The binder, an antibody Fv, covers a mostly polar patch of its target, the FlgD/Vpr Ig-like domain-containing protein from Bacteria division TA06. An acidic loop and the start of the strand that follows it form the centre of the patch. The heavy chain covers most of this centre, while the light chain reaches a neighbouring strand and loop. Structures and binding effects alike are computed, read from how a prediction model rates each interface, and none is measured.

Target sequence: MLLTPKTYFLGQNKPNPFQMTTSISYALPHGSRVTLGVYNIVGQLVRTVVDEWQPANVYSVAWDGRDEHGREVASGVYIYRLETEDFTATRKMVTLK

Starting antibody, heavy and light variable domains: VH: EVQLQQSGPVLVKPGASVKISCKASGYDVENYPIHWVRQSNGKSLEWIGRIALLDGGASYKHNFKDKASLTVDKSSSTAYMELHSLTSEDSAVYYCARLAHGYWGQGTTLTVSS VL: QAVVTQESALTTSPGETVTLTCRSSTGAVTEGNNANWVQEKPDHLFTGLIAGDNRRAPGVPARFSGSLIGDKAALTITGAQTEDEAIYFCALRYDFVSVFGGGTKLTVL

Backbone model:
């Protein structure tokens, strides 16, 4: 880690739309307990991607388009939500299966 | 300049409900949760819960789960705490705070008296 | 349920270095407990001093520092001043819940 981020940030997933796998990036300026969850458009939790303490850094994590039971999700719009004690943000992503 | 401005003191009878406000300004308010804390008669601080102004997501300490309800009005950058079924044991000074940045509201004194 | 314990009182003198501690009933305090330190002065004036990750809050004098020492979180005041006479609370985070200690009354004589 050569540079510590100055602010919290939640990035747009890439690729978007995606077919198989997408990467979600975010930045933590301070050590934080992080939850990154994927939700469908009605607000139901589909997948917990991150749920752990993480030091200050820039992160990139993958989502394979599967729910907590390993089943592929339907094509459509999904929301991912980054939450720490100190910061909350959401963004939308699109999967085309 | 960061400010957390709370509503004024409240005197109510046992069994009542009260709603305390906390207006946040001077920063990017919607992405930073507001914490609620109380201090009774110079005793230790008790953490009640936190709420994100972005989407109203809230977490509560277990013993306050049925006592307090946290809400937000995003358009006015205001967090609210409603306290239910008040008893004299709920008399305290209630604070909103942005713990990660060390900013505290001025406090709201709640007195529950018959 | 977690209990957070602080010294009830400490006395120091101007210019001295004093360390306040914060202990968790669940075990050693770690970075994941995001220790926060708060100062209470007369008329219920609360000011945050140290945020999680031992970060000094904006405008807080450099004589205040946070650390982990042994199994505890610690607040160190290097070169205490008479204006530092106050009550100091720590809070430790357990998942999304925070728990405050009982506070330490610091007297500066």
């Amino acid at each position: 880690m050569l540079l510590t981020p100055k602010t919290y940030f939640l990035g747009q997933n890439k690729p978007n739309p995606f077919q198989m796998t997408t990467s979600i990036s975010y930045a933590l300026p301070h050590g934080s307990r992080v939850t990154l969850g994927v939700y469908n458009i009605v607000g139901q939790l589909v997948r917990t991607v991150v749920d752990e303490w993480q030091p200050a850094n820039v992160y990139s994590v993958a989502w394979d388009g599967r729910d907590e039971h390993g089943r592929e999700v339907a094509s459509g719009v999904y929301i991912y939500r980054l939450e720490t004690e100190d910061f909350t943000a959401t963004r939308k992503m699109v999967t085309l299966k | 300049e960061v400010q957390l401005q709370q509503s004024g003191p409240v005197l109510v009878k046992p069994g009542a409900s009260v709603k305390i406000s906390c207006k946040a300004s001077g920063y990017d308010v919607e992405n930073y949760p507001i914490h609620w804390v109380r201090q009774s008669n110079g005793k230790s601080l008790e953490w009640i819960g936190r709420i994100a102004l972005l989407d109203g997501g809230a977490s509560y300490k277990h013993n306050f789960k049925d006592k307090a309800s946290l809400t937000v009005d995003k358009s006015s950058s205001t967090a609210y705490m409603e306290l239910h079924s008040l008893t004299s044991e709920d008399s305290a000074v209630y604070y909103c705070a942005r713990l990660a940045h060390g900013y505290w509201g001025q406090g709201t004194t709640l007195t529950v008296s018959s | 349920q977690a209990v957070v314990t602080q010294e009830s009182a400490l006395t120091t003198s101007p210019g001295e270095t004093v360390t306040l501690t914060c202990r968790s009933s669940t075990g050693a305090v770690t970075e994941g407990n995001n220790a926060n330190w708060v100062q209470e002065k007369p008329d219920h004036l609360f000011t945050g001093l140290i945020a999680g990750d031992n970060r000094r809050a904006p405008g807080v004098p450099a004589r205040f520092s946070g650390s982990l020492i042994g199994d505890k979180a610690a607040l160190t005041i290097t070169g205490a001043q008479t204006e530092d006479e106050a009550i100091y609370f720590c809070a430790l985070r357990y998942d999304f819940v925070s728990v405050f200690g009982g506070g330490t009354k610091l007297t500066v004589l």

Residues are numbered sequentially along each chain as shown, not by an antibody numbering scheme. The prefixes H: and L: mark the binder's heavy and light chains; residues without a prefix belong to the target. The acidic loop contains E85, D86 and F87, and the strand after it begins with T88 and A89. In the starting antibody, H:N31 and H:Y32 pack on F87, H:P33 and H:A100 on D86, and H:L54 on T88 and A89. H:D55 forms a salt bridge with R81, and H:R50 one with E83. On the light chain, L:R93 pairs with E85, L:D95 pairs with R33, and L:E31 packs on W53. The reference is always the best design so far, at first this starting antibody.

### Design 1: H:N31H

Predicted effect on affinity, H:N31H: none expected, and the reference stays as it is. Position 31 lies in CDR-H1. The original asparagine packs on F87, shares a backbone-backbone hydrogen bond with T88, and adds a side-chain hydrogen bond to the T88 backbone. Histidine gives up that side-chain bond but keeps the other two contacts and also packs on A89. The larger aromatic ring probably recovers in packing what is lost in hydrogen bonding.

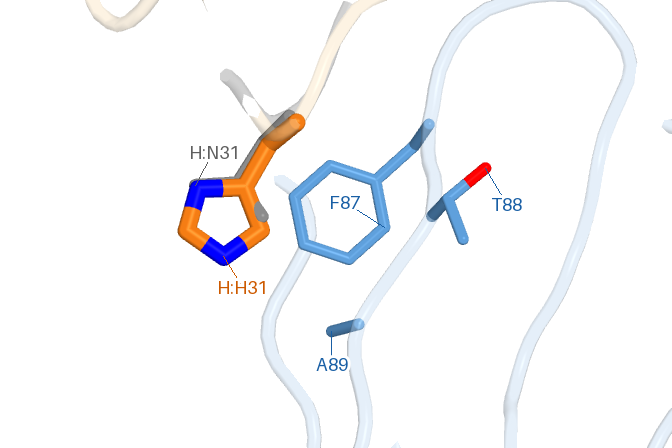
Close-up of H:N31H with target residues F87, T88 and A89; the old side chain is gray, the new one orange and the target blue. Only one of the repeated predictions is pictured each time, with dashes for its possible hydrogen bonds; only those that persist from model to model count as bonds in the text.

### Design 2: H:D55S/L:N34S

As long as H:D55S/L:N34S is included, the binder is predicted to underperform the reference, which is kept. In the reference, H:D55 in CDR-H2 forms a salt bridge with R81, and L:N34 in CDR-L1 hydrogen bonds to E85. Neither serine is placed with confidence, so its new contacts cannot be described. Serine carries no charge and cannot replace the salt bridge to R81, which may explain part of the loss, but the two mutations are not separated here.

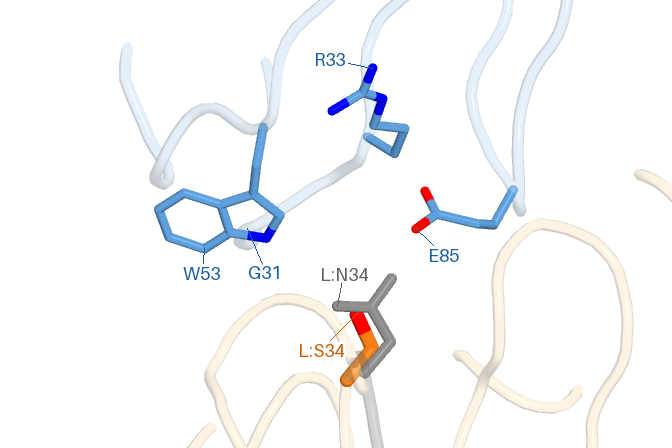
Close-up of L:N34S with target residues G31, R33, W53 and E85.

### Design 3: L:N34H

Binding verdict, L:N34H in the binder: worsened, according to the prediction, so the reference does not change. This mutation stands alone, and the loss belongs to it. The asparagine it replaces hydrogen bonds to E85. The histidine is not modelled reliably enough to say what it touches, and the contacts therefore leave the cause open; the larger ring may simply fit less well at this spot.

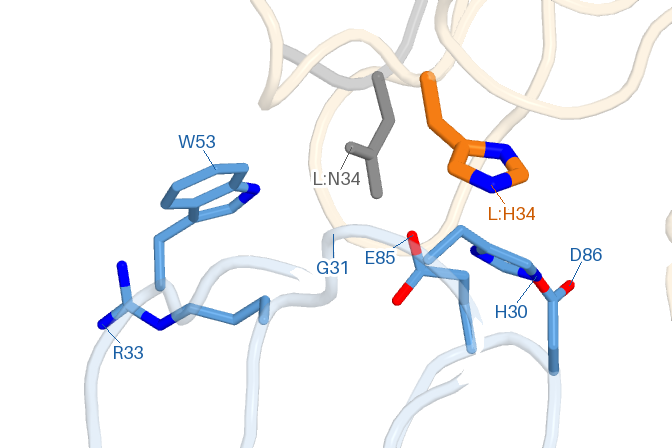
Close-up of L:N34H with target residues H30, G31, R33, W53, E85 and D86.

### Design 4: H:P33N

Once H:P33N is made, the interaction with the target is predicted to be greatly strengthened, and the mutation is carried forward into a new reference. Position 33, in CDR-H1, faces the acidic loop. Proline only packs on D86. Asparagine packs on E85, D86 and F87, and its side chain hydrogen bonds to the backbone of T84 and E85 and to T88. A backbone-backbone hydrogen bond with D86 forms as well. The one recorded cost is the hydrogen bond from H:R50 to the T84 backbone. The likely reason for the gain is polarity: an amide side chain can hydrogen bond to this loop, and proline's hydrocarbon ring cannot.

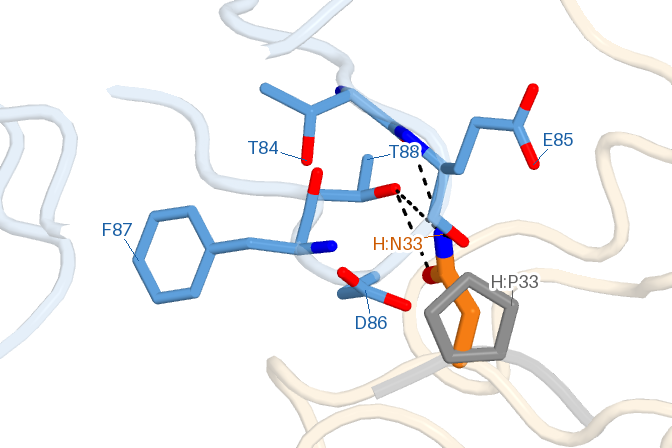
Close-up of H:P33N with target residues T84, E85, D86, F87 and T88.

### Design 5: H:A100S

With H:A100S in place, the binder is predicted to fall far behind the reference, which stands. Position 100 is in CDR-H3, where alanine packs on D86. Serine hydrogen bonds to E85 and D86, yet the whole binder shifts on the target. H:N33, H:D55 and L:N36 each gain a hydrogen bond, while H:N31 loses both of its bonds to T88 and H:Y32 no longer packs on F87. The lost contacts around F87 and T88 may outweigh the new polar ones, although a tally of contacts does not settle the matter.

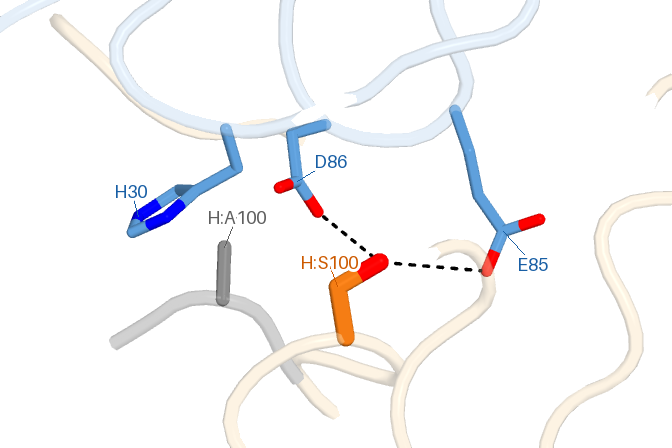
Close-up of H:A100S with target residues H30, E85 and D86.

### Design 6: H:R50I/H:G57K/H:A100S

Predicted effect on affinity, H:R50I/H:G57K/H:A100S: beneficial, and all three mutations pass into the new reference. In CDR-H2, H:R50 pairs with E83 and packs on E85; isoleucine keeps only the packing. H:G57 has almost no contact with the target, whereas lysine there packs on R81 and forms a salt bridge with E83. H:S100 hydrogen bonds to D86. Elsewhere, H:H35 and L:D53 each lose a hydrogen bond, and L:R93 loses a salt bridge with D86. The new lysine may compensate for the charge removed at position 50, despite lying near the like-charged R81. The gain belongs to the set, since H:A100S alone is predicted to be harmful in the earlier reference.

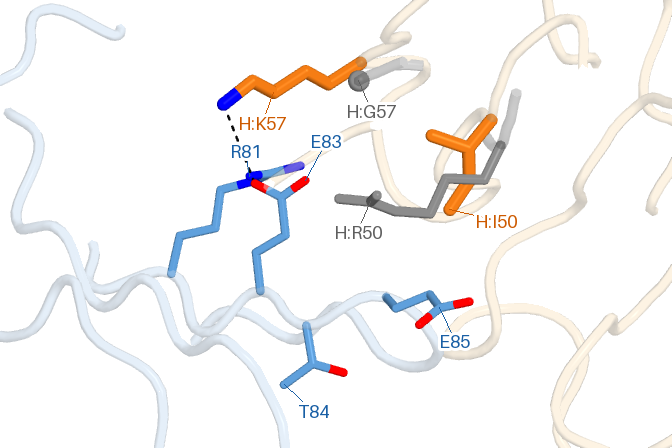
Close-up of H:R50I and H:G57K with target residues R81, E83, T84 and E85.

### Design 7: H:N31D/H:H35D

As long as H:N31D/H:H35D is included, the binder is expected to trail the reference by a wide margin, so neither mutation is kept. Both positions are in CDR-H1. In the reference, H:N31 packs on F87 and hydrogen bonds to the backbone of T88, while H:H35 packs on E85. Neither aspartate has a dependable modelled position. A plausible reason is charge, because two more acidic groups are brought close to a loop that already carries E85 and D86. The pair cannot be divided into separate effects.

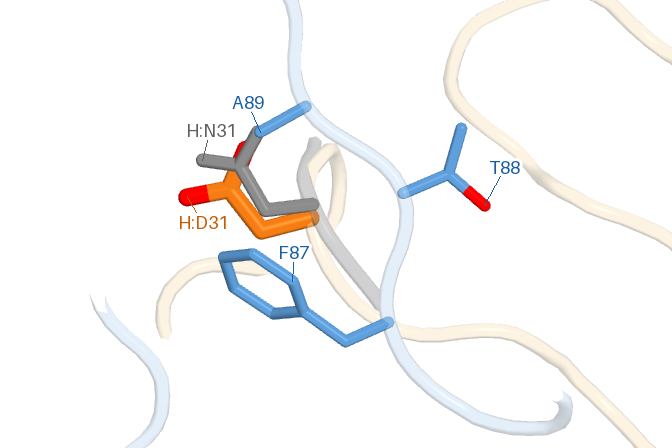
Close-up of H:N31D with target residues F87, T88 and A89.

### Design 8: H:N33T/H:D55S/L:N36H

Binding verdict, H:N33T/H:D55S/L:N36H in the binder: much worsened, by prediction, and the reference remains. H:N33 holds the acidic loop through several hydrogen bonds, H:D55 pairs with R81, and L:N36 makes only marginal contact with E85. None of the three replacements is placed confidently. Serine at H:55 again lacks the charge needed to pair with R81, which may contribute, but the share of each mutation remains unknown.

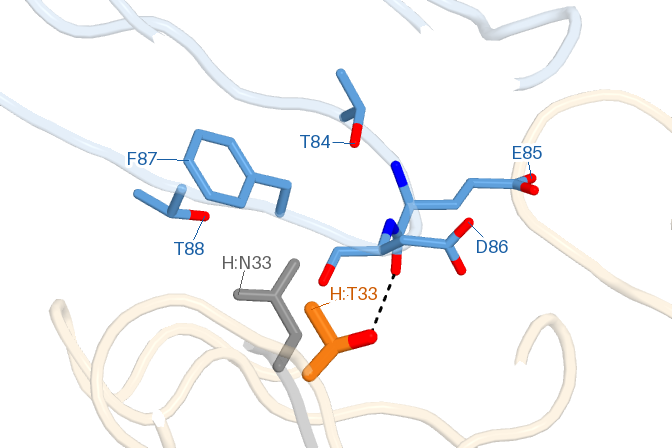
Close-up of H:N33T with target residues T84, E85, D86, F87 and T88.

### Design 9: H:L54I/L:G32K

Once H:L54I/L:G32K is made, the interaction with the target is predicted to be strengthened, and both mutations enter the new reference. H:L54, in CDR-H2, packs on T88, A89 and T90; isoleucine retains the first two. In CDR-L1, L:G32 scarcely meets W53, while lysine packs on it. The salt bridge between H:K57 and E83 disappears. Glycine has no side chain to offer, so the added bulk of lysine against W53 is a reasonable source of the gain, though the two mutations are not tested apart.

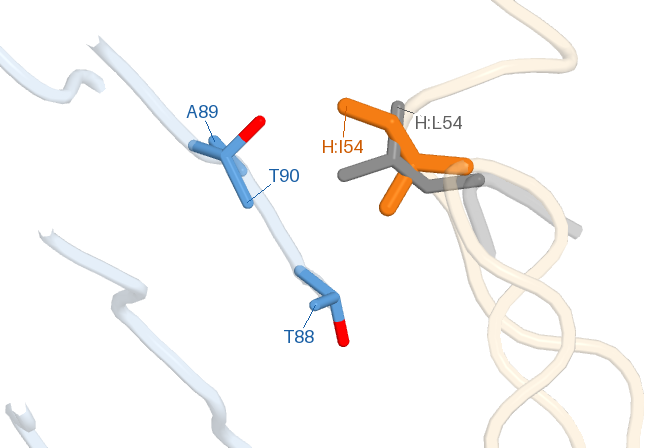
Close-up of H:L54I with target residues T88, A89 and T90.

### Design 10: H:N31H/H:I54L/L:K32G

With H:N31H/H:I54L/L:K32G in place, the binder is predicted to underperform the reference, which is retained. Two of these mutations restore the earlier H:L54 and L:G32, and the third repeats the histidine of design 1. Histidine again packs on F87 and A89 and keeps the backbone bond with T88. Leucine regains T90, but glycine gives up the packing on W53. That lost packing may matter most, although the three changes come together.

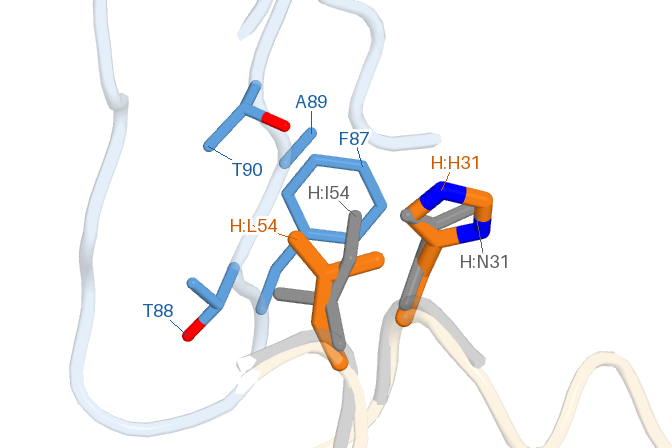
Close-up of H:N31H and H:I54L with target residues F87, T88, A89 and T90.

### Design 11: H:N33P/H:I54V/H:D55E

Predicted effect on affinity, H:N33P/H:I54V/H:D55E: strongly detrimental, and the reference is unchanged. Proline at H:33 still packs on D86 and F87 but loses every hydrogen bond that asparagine makes. Valine at H:54 packs on T88 and no longer on A89. Glutamate at H:55 keeps the salt bridge with R81 and packs on R81 and T90. H:K57 regains its salt bridge with E83, evidently without rescuing the design. The missing hydrogen bonds at H:33 are the likeliest cause, in keeping with design 4, but the combination does not prove it.

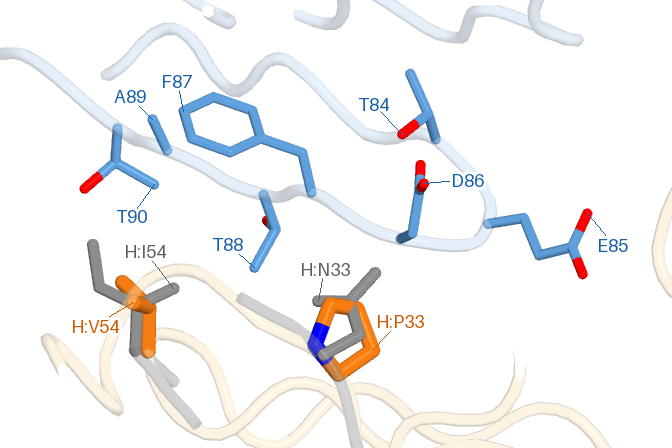
Close-up of H:N33P and H:I54V with target residues T84, E85, D86, F87, T88, A89 and T90.

### Design 12: H:A52Y

As long as H:A52Y is included, the binder is expected to track the reference closely, and the mutation is not carried forward. Alanine at this CDR-H2 position packs on T88. Tyrosine keeps that contact, packs on E83 and hydrogen bonds to it. H:N33 gains a hydrogen bond to the D86 backbone, but H:I50 loses its packing on E85 and H:K57 its packing on R81. The larger side chain's new contacts are probably offset by those losses.

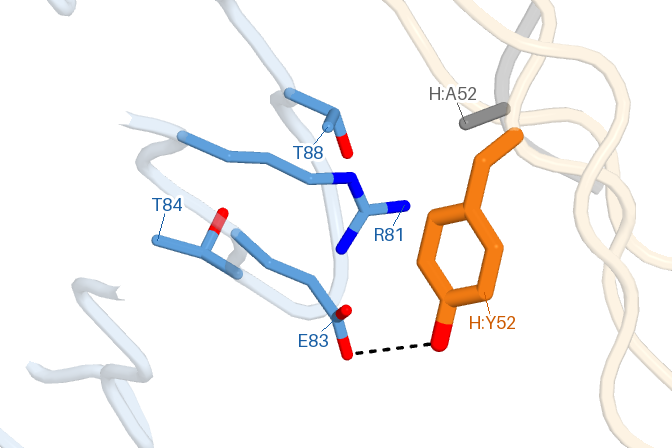
Close-up of H:A52Y with target residues R81, E83, T84 and T88.

### Design 13: H:N31S

Binding verdict, H:N31S in the binder: steady, as predicted, with the reference left in place. Serine makes the same contacts as asparagine, packing on F87 and sharing the backbone-backbone hydrogen bond with T88. Since that bond involves no side chain, a small polar replacement can plausibly preserve it.

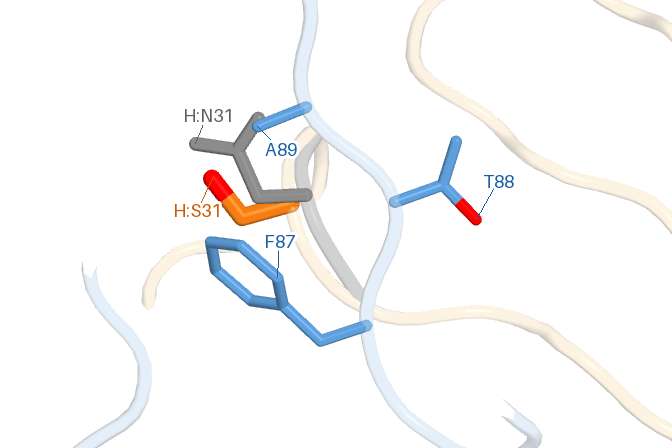
Close-up of H:N31S with target residues F87, T88 and A89.

### Design 14: H:N33R/H:K57E/H:S100A

Once H:N33R/H:K57E/H:S100A is made, the interaction with the target is predicted to be severely undermined, and the reference holds. Arginine at H:33 keeps hydrogen bonds to T84, D86 and T88 but loses the one to the E85 backbone and the packing on F87. Glutamate at H:57 has no steady contact with the target, and alanine at H:100 cannot replace serine's hydrogen bond to D86. H:H35 and H:I50 also lose their contacts with E85. Arginine's greater size may disturb this part of the interface, but the mutations are not separable.

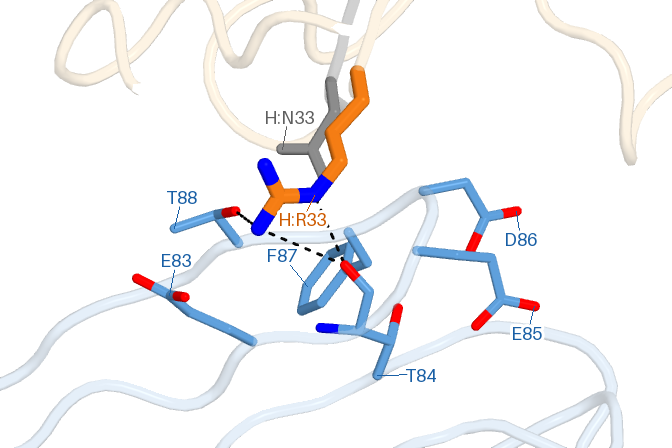
Close-up of H:N33R with target residues E83, T84, E85, D86, F87 and T88.

### Design 15: L:N34R

With L:N34R in place, the binder is predicted to match the reference, and the mutation is not adopted. In this reference, L:N34 makes only slight contact with E85. Arginine forms salt bridges with E85 and D86 and hydrogen bonds to the G31 backbone, while L:D53 gains contacts with H30. Opposite charges suit the acidic loop, yet no gain is predicted, and the contacts do not show why.

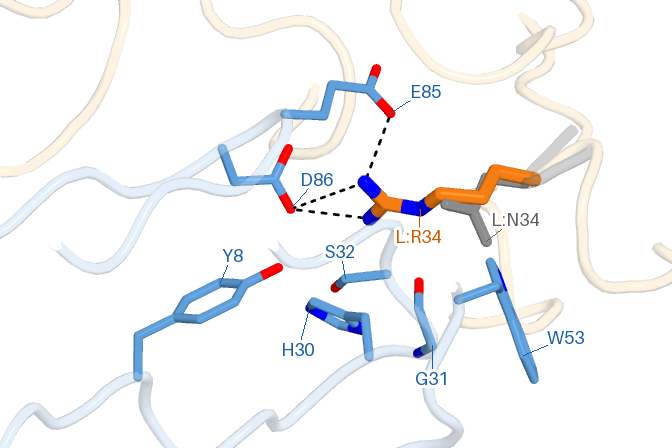
Close-up of L:N34R with target residues Y8, H30, G31, S32, W53, E85 and D86.

### The final design and what the target wants

The best design overall is design 9. It carries H:P33N, H:R50I, H:L54I, H:G57K, H:A100S and L:G32K, and is predicted to bind far better than the starting antibody.

Final antibody, heavy and light variable domains: VH: EVQLQQSGPVLVKPGASVKISCKASGYDVENYNIHWVRQSNGKSLEWIGIIALIDGKASYKHNFKDKASLTVDKSSSTAYMELHSLTSEDSAVYYCARLSHGYWGQGTTLTVSS VL: QAVVTQESALTTSPGETVTLTCRSSTGAVTEKNNANWVQEKPDHLFTGLIAGDNRRAPGVPARFSGSLIGDKAALTITGAQTEDEAIYFCALRYDFVSVFGGGTKLTVL

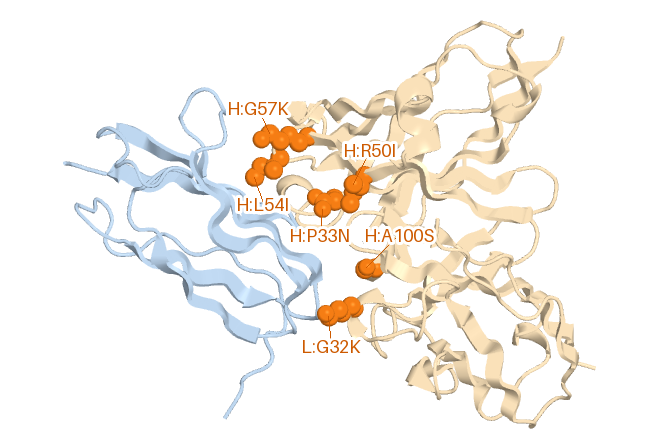
The whole final complex, with the target pale blue, the binder pale orange and the side chains that differ from the start shown as orange spheres.

The predictions favor a binder that meets the acidic loop with hydrogen bonds. H:33 is the clearest position: asparagine is far better than proline when tested alone, and threonine, proline and arginine all appear in much weaker combinations. H:31 tolerates asparagine, histidine or serine, whereas aspartate appears only in a poor pair, so extra negative charge near E85 and D86 is best avoided.

At H:55, an acid suits R81. Both designs with serine there fare worse, and glutamate keeps the salt bridge, though always alongside other mutations. H:54 wants an aliphatic side chain against T88 and A89, with the choice between leucine and isoleucine unresolved. H:52 accepts alanine or tyrosine.

Isoleucine at H:50, lysine at H:57 and serine at H:100 are favored as a set; serine alone is harmful in an earlier reference, so context matters. On the light chain, a side chain at L:32 that packs on W53 looks useful, although it is never isolated. At L:34, histidine is unfavorable in the starting antibody and arginine neutral in the last reference. L:R93 and L:D95 pair with E85 and R33; they are never varied, so only their contacts argue for keeping them.